Substitutions in a nanobody designed against an XRE family transcriptional regulator

The surface that the binder covers on this XRE family transcriptional regulator is formed by helices and loops, with charged side chains lying among hydrophobic ones. All structures and outcomes described here are computed predictions, and none has been tested by experiment.

Target sequence: MTPFGRSLRELRARRGITLKAMAAELGVSPAYLSALEHGHRGRPNRRFVHRVCQALGIIWDDAEALQRLADLSHPRATVDTAGLSAEATELANRLAEQIHTLPQDTIERMLGELRRHSGDEDMRLPEDSAEDTSAS

Starting nanobody (VHH) sequence: QVQLQESGGGLVQAGGSLRLSCAASGSLSRFSRVGWYRQAPGKQRELVAAIMRSGNTEYANSVKGRFTISRDNAANTVYLQMNSLKPEDTAVYYCNVRRLRRLFDRTDYWGQGTQVTVSS

Predicted structure:
């Protein structure tokens, strides 16, 4: 599962849009859209994300947040630590080795540290909050 | 809590210029959107200009080409340069910052407002 694929599936479901109808609106096959939502496809290009935003009426900072999720949806992310500290190099290599066995709660704690440092927020849809797509 | 302090408002002749400033109590880099709204008497508050985290800007059609929004993340300050002012620009101008904690889960913070009056 990728951050973008999960969010797209949830957005479509909450708006009552079938996979088939969404695929037609986006100009892609239902099979492609299903694979993207389930994380079997790589990062979508910027134009595809733009089409999603247009189809769902997502604008302004919400559209930028969705694009950010797409940018974080490479299933084979690469980390180049050349010229960085020994600790940065060790961290990247231990993560690559261990990520397959880490408990989900450990992964969420590590994500929390990275988000705090960068100022990025958790871009998932809220479980109980109403969507607010109004721009001012 | 985020506190916003506007400054730079006042009385100006038509055709003149003003620069509004909004100092934020916290880091501007944490906000998905910062901007300026205005409200004239008897009217609804309307967007004037906004700048996204990416640097992308949006302007009301009535101010395009005359107003410029910018920000200085090091100073935690957002600016509105208002040129070629018209009497219809007379309003209370509000600084706004938006924090997006989750997709579609936003909190807006507002300043107290600063009066801009453009005499003919």
């Amino acid at each position: 599962m990728t951050p973008f694929g999960r969010s797209l599936r949830e957005l479509r479901a909450r708006r009552g849009i079938t996979l088939k109808a969404m695929a037609a609106e986006l100009g892609v096959s239902p099979a492609y859209l299903s694979a993207l939502e389930h994380g079997h496809r790589g990062r979508p290009n910027r134009r595809f994300v733009h089409r999603v935003c247009q189809a769902l009426g997502i604008i302004w900072d919400d559209a930028e947040a969705l694009q950010r999720l797409a940018d974080l949806s490479h299933p084979r992310a690469t980390v180049d630590t050349a010229g960085l500290s020994a600790e940065a190099t060790e961290l990247a290599n231990r993560l690559a080795e261990q990520i397959h066995t880490l408990p989900q709660d450990t992964i969420e704690r590590m994500l929390g540290e990275l988000r705090r440092h960068s100022g990025d927020e958790d871009m998932r849809l809220p479980e109980d909050s109403a969507e607010d797509t109004s721009a001012s | 809590q985020v506190q916003l302090q506007e400054s730079g408002g006042g009385l100006v002749q038509a055709g003149g210029s003003l620069r509004l400033s909004c100092a934020a109590s916290g880091s501007l880099s944490r906000f998905s959107r910062v901007g300026w709204y205005r409200q004239a008497p008897g009217k609804q508050r309307e967007l004037v200009a906004a700048i996204m985290r990416s640097g992308n800007t949006e302007y009301a059609n009535s101010v395009k080409g005359r107003f410029t929004i910018s920000r200085d993340n090091a100073a935690n300050t957002v600016y509105l340069q208002m040129n070629s002012l018209k009497p219809e620009d007379t309003a209370v101008y509000y600084c706004n910052v938006r924090r997006l904690r989750r997709l579609f889960d936003r909190t807006d913070y507002w300043g107290q407002g600063t009066q801009v009056t453009v005499s003919s």

Residues are numbered sequentially along each chain, not by an antibody scheme. Every substitution is made in the binder, and each variant is compared with its parent, the best design up to that point. The starting nanobody cannot be placed reliably on the target.

The variant with glycine in place of Arg99, in the CDR3 loop, is predicted to be a worse binder than the parent. The substitution removes a positive charge and loosens the backbone, but neither design has a dependable binding mode, so contacts cannot explain the result.

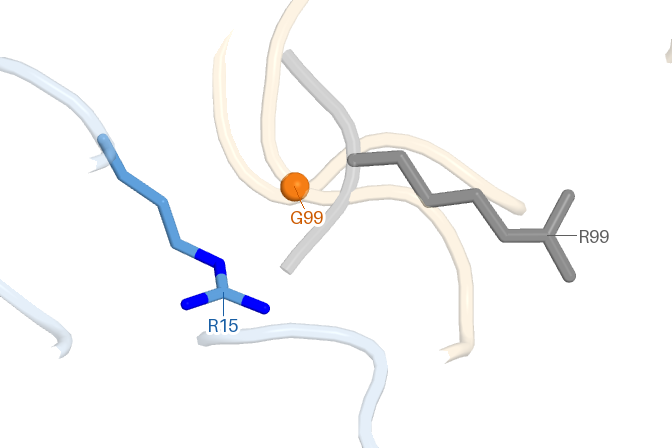
Glycine (orange) in place of Arg99 (gray), with target Arg15 (blue) and the parent laid onto the variant's pose. In every panel, a dashed line is a polar contact in that particular model; the text follows the consensus of the predictions, so the two can differ.

Combining arginine in place of Ser32 and asparagine in place of Arg33, in CDR1, with histidine in place of Arg101, in CDR3, is expected to hinder binding. The placement remains uncertain, and the loss cannot be assigned to any one change. The starting design stays the parent.

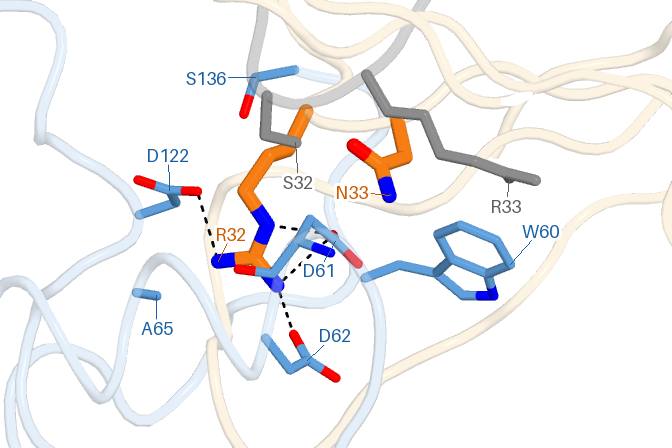
Arginine in place of Ser32 and asparagine in place of Arg33, with target Trp60, Asp61 and Asp62.

With isoleucine in place of Arg99, isoleucine in place of Leu103 and asparagine in place of Phe104, all in CDR3, predicted affinity stands above that of the parent. A well-defined complex now appears. Binder Ile103 nestles among target Leu11, Ile58, Ala65, Leu66, Leu69 and Met123 and makes a backbone hydrogen bond to target Arg14. Binder Asn104 hydrogen-bonds to target Arg15 and Asp62, while binder Ile99 rests against target Asp122. The loop seems to match a hydrophobic pocket and its polar rim, although no single substitution can be credited. All three are carried forward.

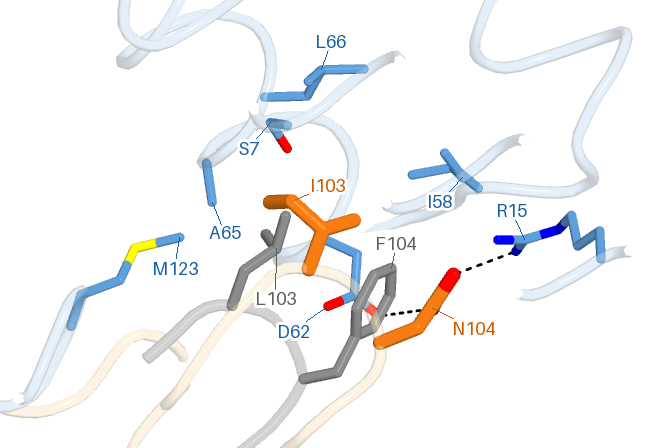
Isoleucine in place of Leu103 and asparagine in place of Phe104, with target Arg15, Ile58, Asp62 and Leu66.

The variant with glycine in place of Ser54, serine in place of Arg102 and aspartate in place of Arg106 is modelled as a far worse binder than the parent. It has no reliable placement. In the parent, Ser54 of CDR2 hydrogen-bonds to target Glu64, Arg102 lies near the like charge of target Arg14, and Arg106 forms a salt bridge with target Asp62. Removing the Ser54 hydroxyl and bringing an acid toward target Asp62 are both plausible costs, but they cannot be separated.

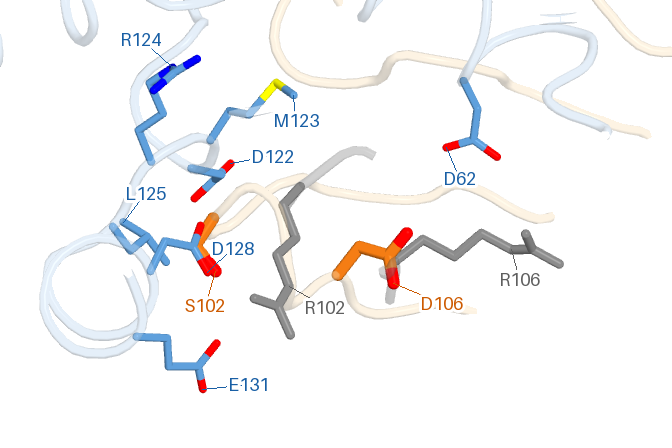
Serine in place of Arg102 and aspartate in place of Arg106, laid onto the parent's pose, with target Asp62, Met123 and Arg124.

Phenylalanine in place of Ser32 is predicted to hinder binding severely. The parent's serine sits against target Asp61 and hydrogen-bonds to it, whereas the variant lacks a defined binding mode. A phenyl ring cannot supply that bond and is probably too bulky for the space.

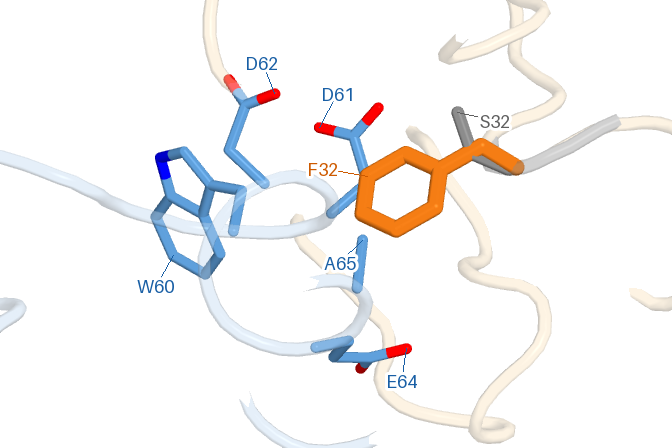
Phenylalanine in place of Ser32, laid onto the parent's pose, with target Trp60, Asp61 and Glu64.

With tyrosine in place of Leu100, computed affinity stands far below that of the parent. This CDR3 leucine lies against target Asp62, and after the change the complex becomes uncertain. The larger, stiffer side chain may not fit between loop and target.

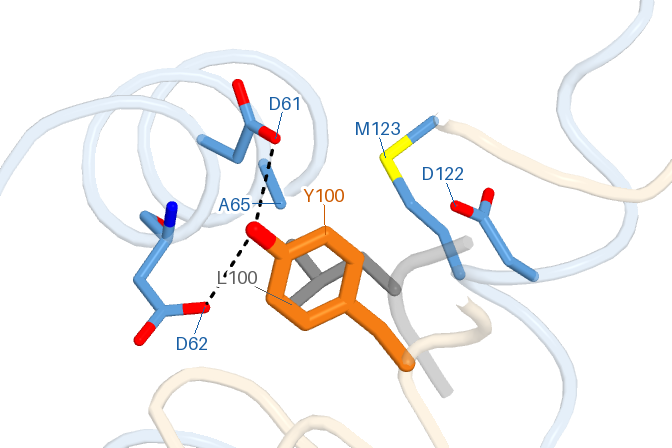
Tyrosine in place of Leu100, with target Asp62, Asp122 and Met123.

The variant with asparagine in place of Arg102 is predicted to be about as good a binder as the parent. It removes a positive charge from beside target Arg14, but the asparagine only grazes that residue and others nearby, and binder Ile103 loses contact with target Leu69 and Met123. Reduced repulsion may be offset by looser packing. The parent keeps Arg102.

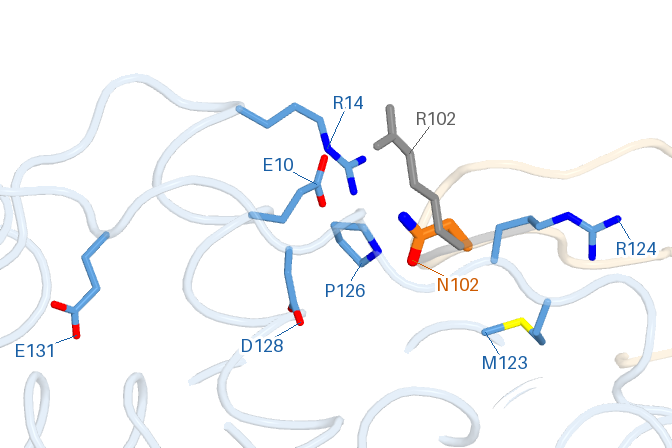
Asparagine in place of Arg102, with target Glu10, Arg14, Arg124 and Pro126.

Arginine in place of Glu58, in CDR2, is expected to help binding. Both side chains lie against target Trp60, so the contacts alone do not explain the gain. Arginine may suit the face of the aromatic ring better, and its charge may complement the acidic stretch of target Asp61, Asp62 and Glu64. This variant becomes the parent.

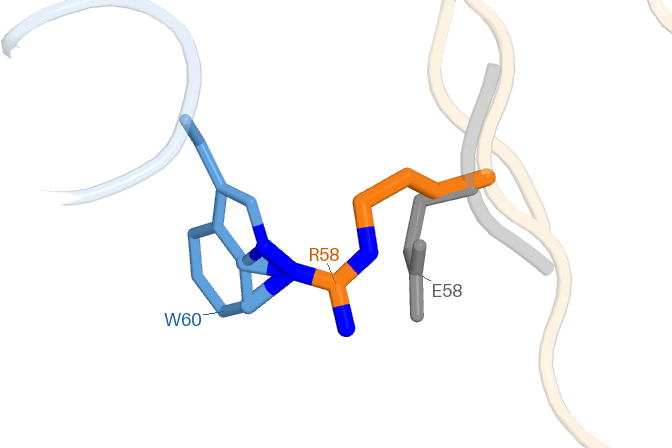
Arginine in place of Glu58, with target Trp60.

With valine in place of Arg102, modelled affinity falls far below that of the parent. In the current parent the arginine leans on target Arg14 and Arg124 despite their shared charge; with valine, the binder cannot be placed with confidence. Since asparagine is tolerated in the previous parent, loss of arginine is unlikely to be the whole cause. A β-branched, nonpolar residue may suit neither the loop's shape nor its charged surroundings.

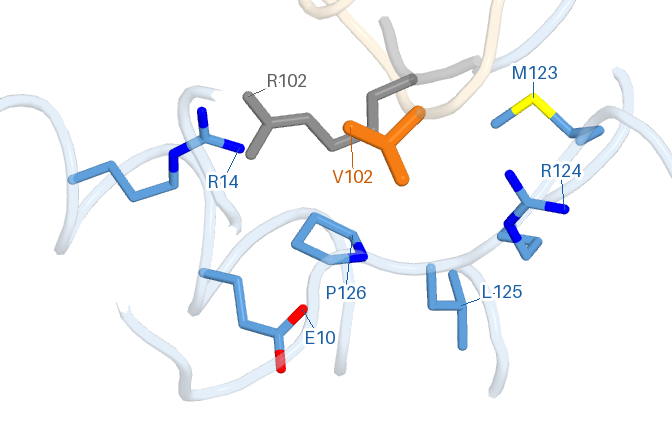
Valine in place of Arg102, with target Glu10, Arg14, Arg124 and Pro126.

The variant with serine in place of Ile103 is predicted to be a much worse binder than the parent. Isoleucine fills the pocket lined by target Leu11, Ile58, Ala65, Leu66 and Leu69. A small polar side chain would leave these hydrophobic walls uncovered, which probably explains why no clear binding mode remains.

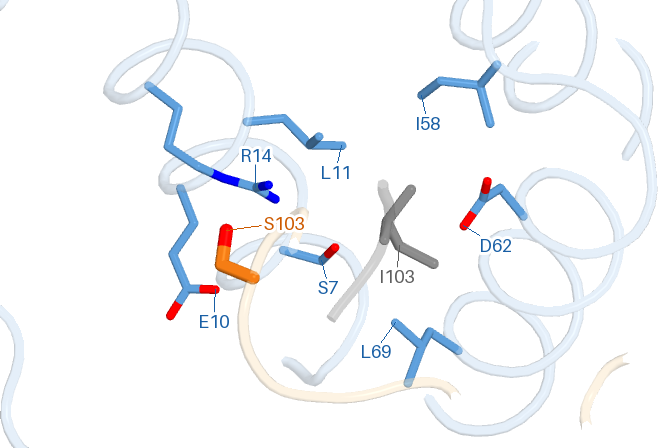
Serine in place of Ile103, laid onto the parent's pose, with target Leu11, Arg14, Ile58 and Leu69.

Alanine in place of Ser29, in CDR1, is computed to be roughly neutral for binding. Either residue only brushes target Ser118 and Gly119, suggesting that the hydroxyl contributes little at this edge. A new contact between binder Leu100 and target Met123 brings no clear benefit, and Ser29 is retained.

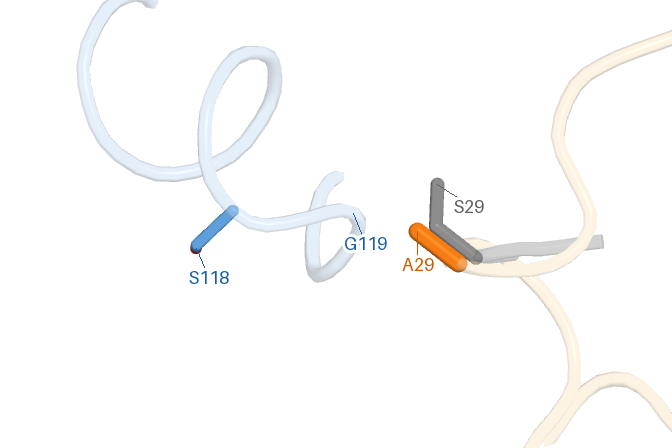
Alanine in place of Ser29, with target Ser118 and Gly119.

With asparagine in place of Arg53, in CDR2, predicted affinity stands far below that of the parent. The arginine forms a salt bridge with target Asp120, while the shorter, neutral asparagine finds no lasting partner. Binder Leu47 gains contact with target Trp60, but the main-chain hydrogen bond between binder Arg101 and target Arg124 disappears. The cost may therefore reflect a disturbance of CDR3 as well as the lost charge.

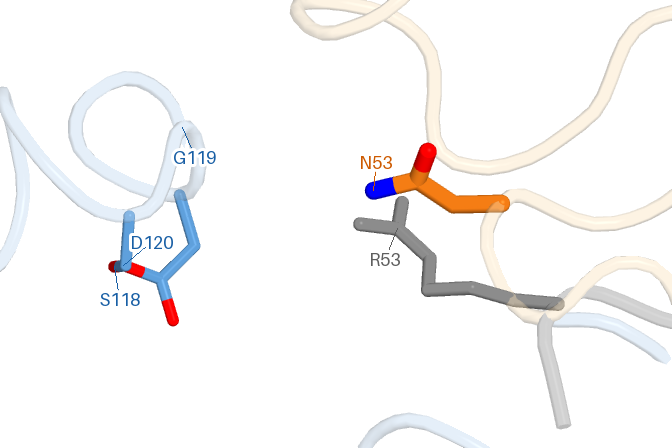
Asparagine in place of Arg53, with target Ser118, Gly119 and Asp120.

The variant with lysine in place of Ser54 is expected to be a far worse binder than the parent. The serine hydrogen-bonds to target Glu64, and although lysine could in principle pair with that acid, the variant has no dependable placement. The position seems to need a short hydrogen-bond donor more than a complementary charge.

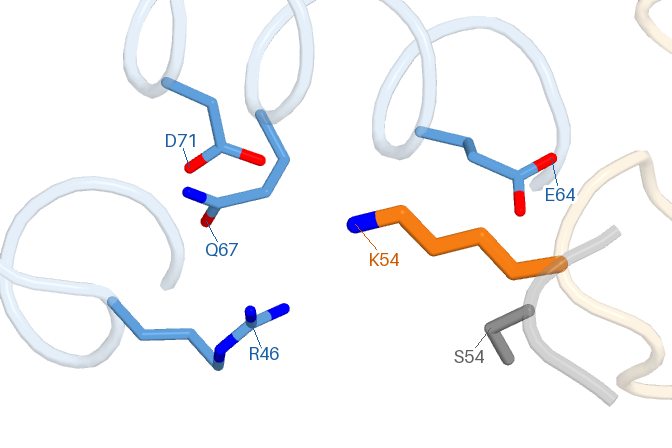
Lysine in place of Ser54, with target Arg46, Glu64, Gln67 and Asp71.

Isoleucine in place of Asp105, in CDR3, is predicted to help binding. The aspartate hardly engages target Arg14 despite its opposite charge, whereas isoleucine settles against it. Binder Arg101 also gains a salt bridge with target Asp122, and the close approach of binder Arg102 to the charge of target Arg14 is relieved. Better packing and a small adjustment of the loop may both contribute. The substitution is kept.

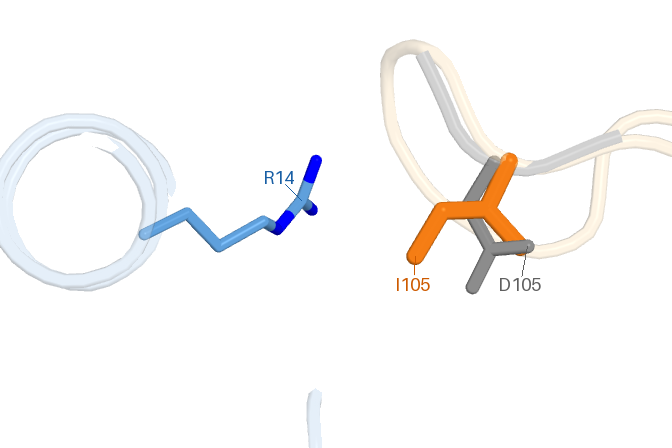
Isoleucine in place of Asp105, with target Arg14.

With glycine in place of Arg106, computed affinity stands above that of the parent. Glycine gives up the salt bridge with target Asp62 and makes no stable contact itself. However, binder Arg98 now pairs with that aspartate, binder Asn104 presses against it, and binder Arg33 pairs with target Asp61. In exchange, binder Arg53 loses its bridge to target Asp120, and binder Leu100 and Ile103 part from target Asp62 and Met123, respectively. A more flexible backbone may let the binder seat itself better on the acidic patch. This variant becomes the parent.

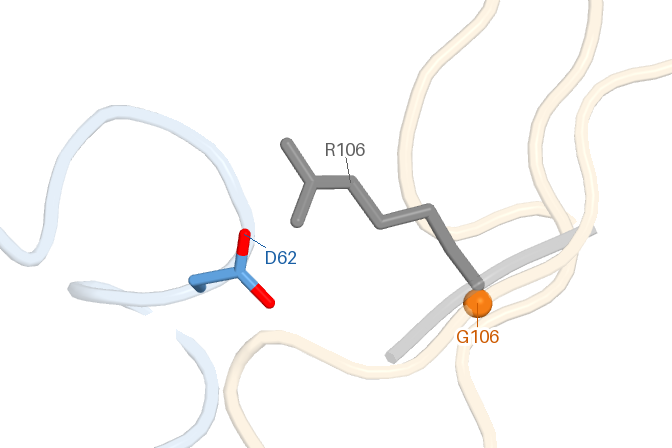
Glycine in place of Arg106, with target Asp62.

The variant with threonine in place of Ile103 is modelled as a far worse binder than the parent. Threonine keeps the β-branch but is smaller and carries a hydroxyl, and the complex becomes ill-defined. As with serine, the likely cause is a poor match to the hydrophobic pocket around target Leu11, Ile58 and Leu66.

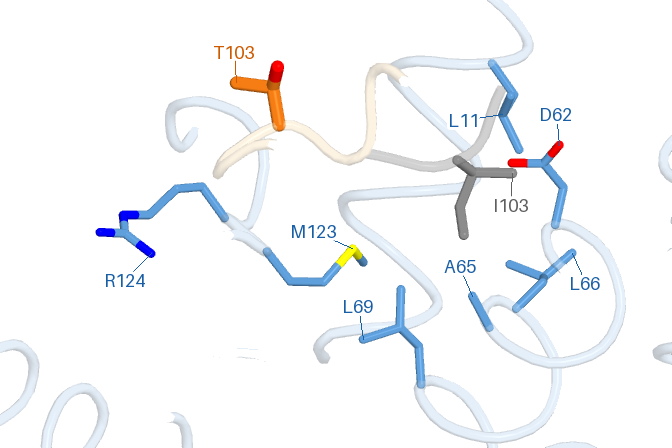
Threonine in place of Ile103, laid onto the parent's pose, with target Leu11, Ala65, Leu66 and Leu69.

Proline in place of Ile99 is expected to hinder binding greatly. The isoleucine rests on target Asp122, whereas the variant cannot be positioned reliably. Proline restricts the backbone and removes an amide hydrogen, which may distort the stretch of CDR3 leading to the pocket. Ile99 is retained.

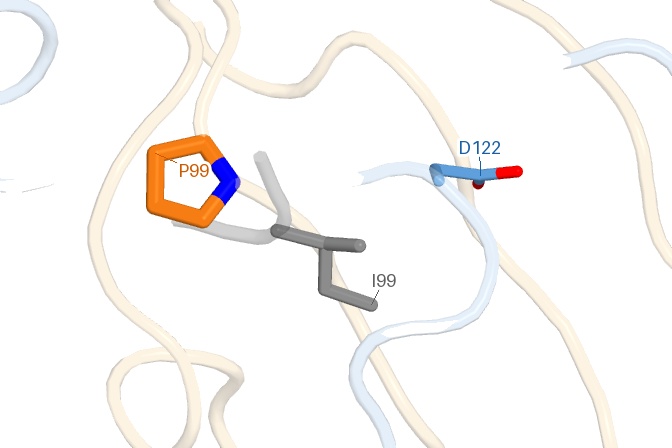
Proline in place of Ile99, with target Asp122.

The best design overall differs from the start by Arg58, Ile99, Ile103, Asn104, Ile105 and Gly106, and is predicted to bind far better, with a confidently modelled interface.

Final nanobody sequence: QVQLQESGGGLVQAGGSLRLSCAASGSLSRFSRVGWYRQAPGKQRELVAAIMRSGNTRYANSVKGRFTISRDNAANTVYLQMNSLKPEDTAVYYCNVRILRRINIGTDYWGQGTQVTVSS

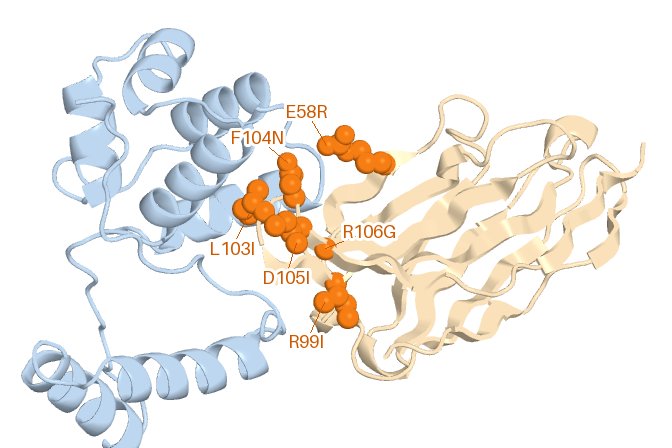
The final complex, with the target in pale blue, the binder in pale orange and the side chains that differ from the start as orange spheres.

Against this target, the predictions favor a hydrophobic CDR3 anchor surrounded by polar and basic groups. Binder Ile103 fills the pocket formed by target Leu11, Ile58, Ala65, Leu66 and Leu69. Beside it, binder Asn104 engages target Asp62, nonpolar Ile105 covers target Arg14, and glycine is preferred to arginine at binder position 106. Binder Ile99, Leu100 and the backbone of Arg101 follow the target loop from Asp122 to Arg124. The target's acids are met by arginines or short hydrogen-bond donors: Asp61 by binder Ser32, Arg33 and Arg98, Asp62 also by Arg98, Glu64 by binder Ser54 and Asn56, Asp122 by binder Arg30, and Glu10 by binder Arg102. Binder Arg33, Leu47, Met52 and Arg58 gather around target Trp60.

In the binder, the predictions disfavor small polar residues at 103, bulky or long replacements at 32, 54 and 100, valine at 102 and proline at 99. They also favor arginine over asparagine at 53, although its salt bridge is absent from the final model. Opposite charge alone is a poor guide to predicted affinity, since at binder positions 54, 105 and 106 a neutral residue outperforms one with the complementary charge.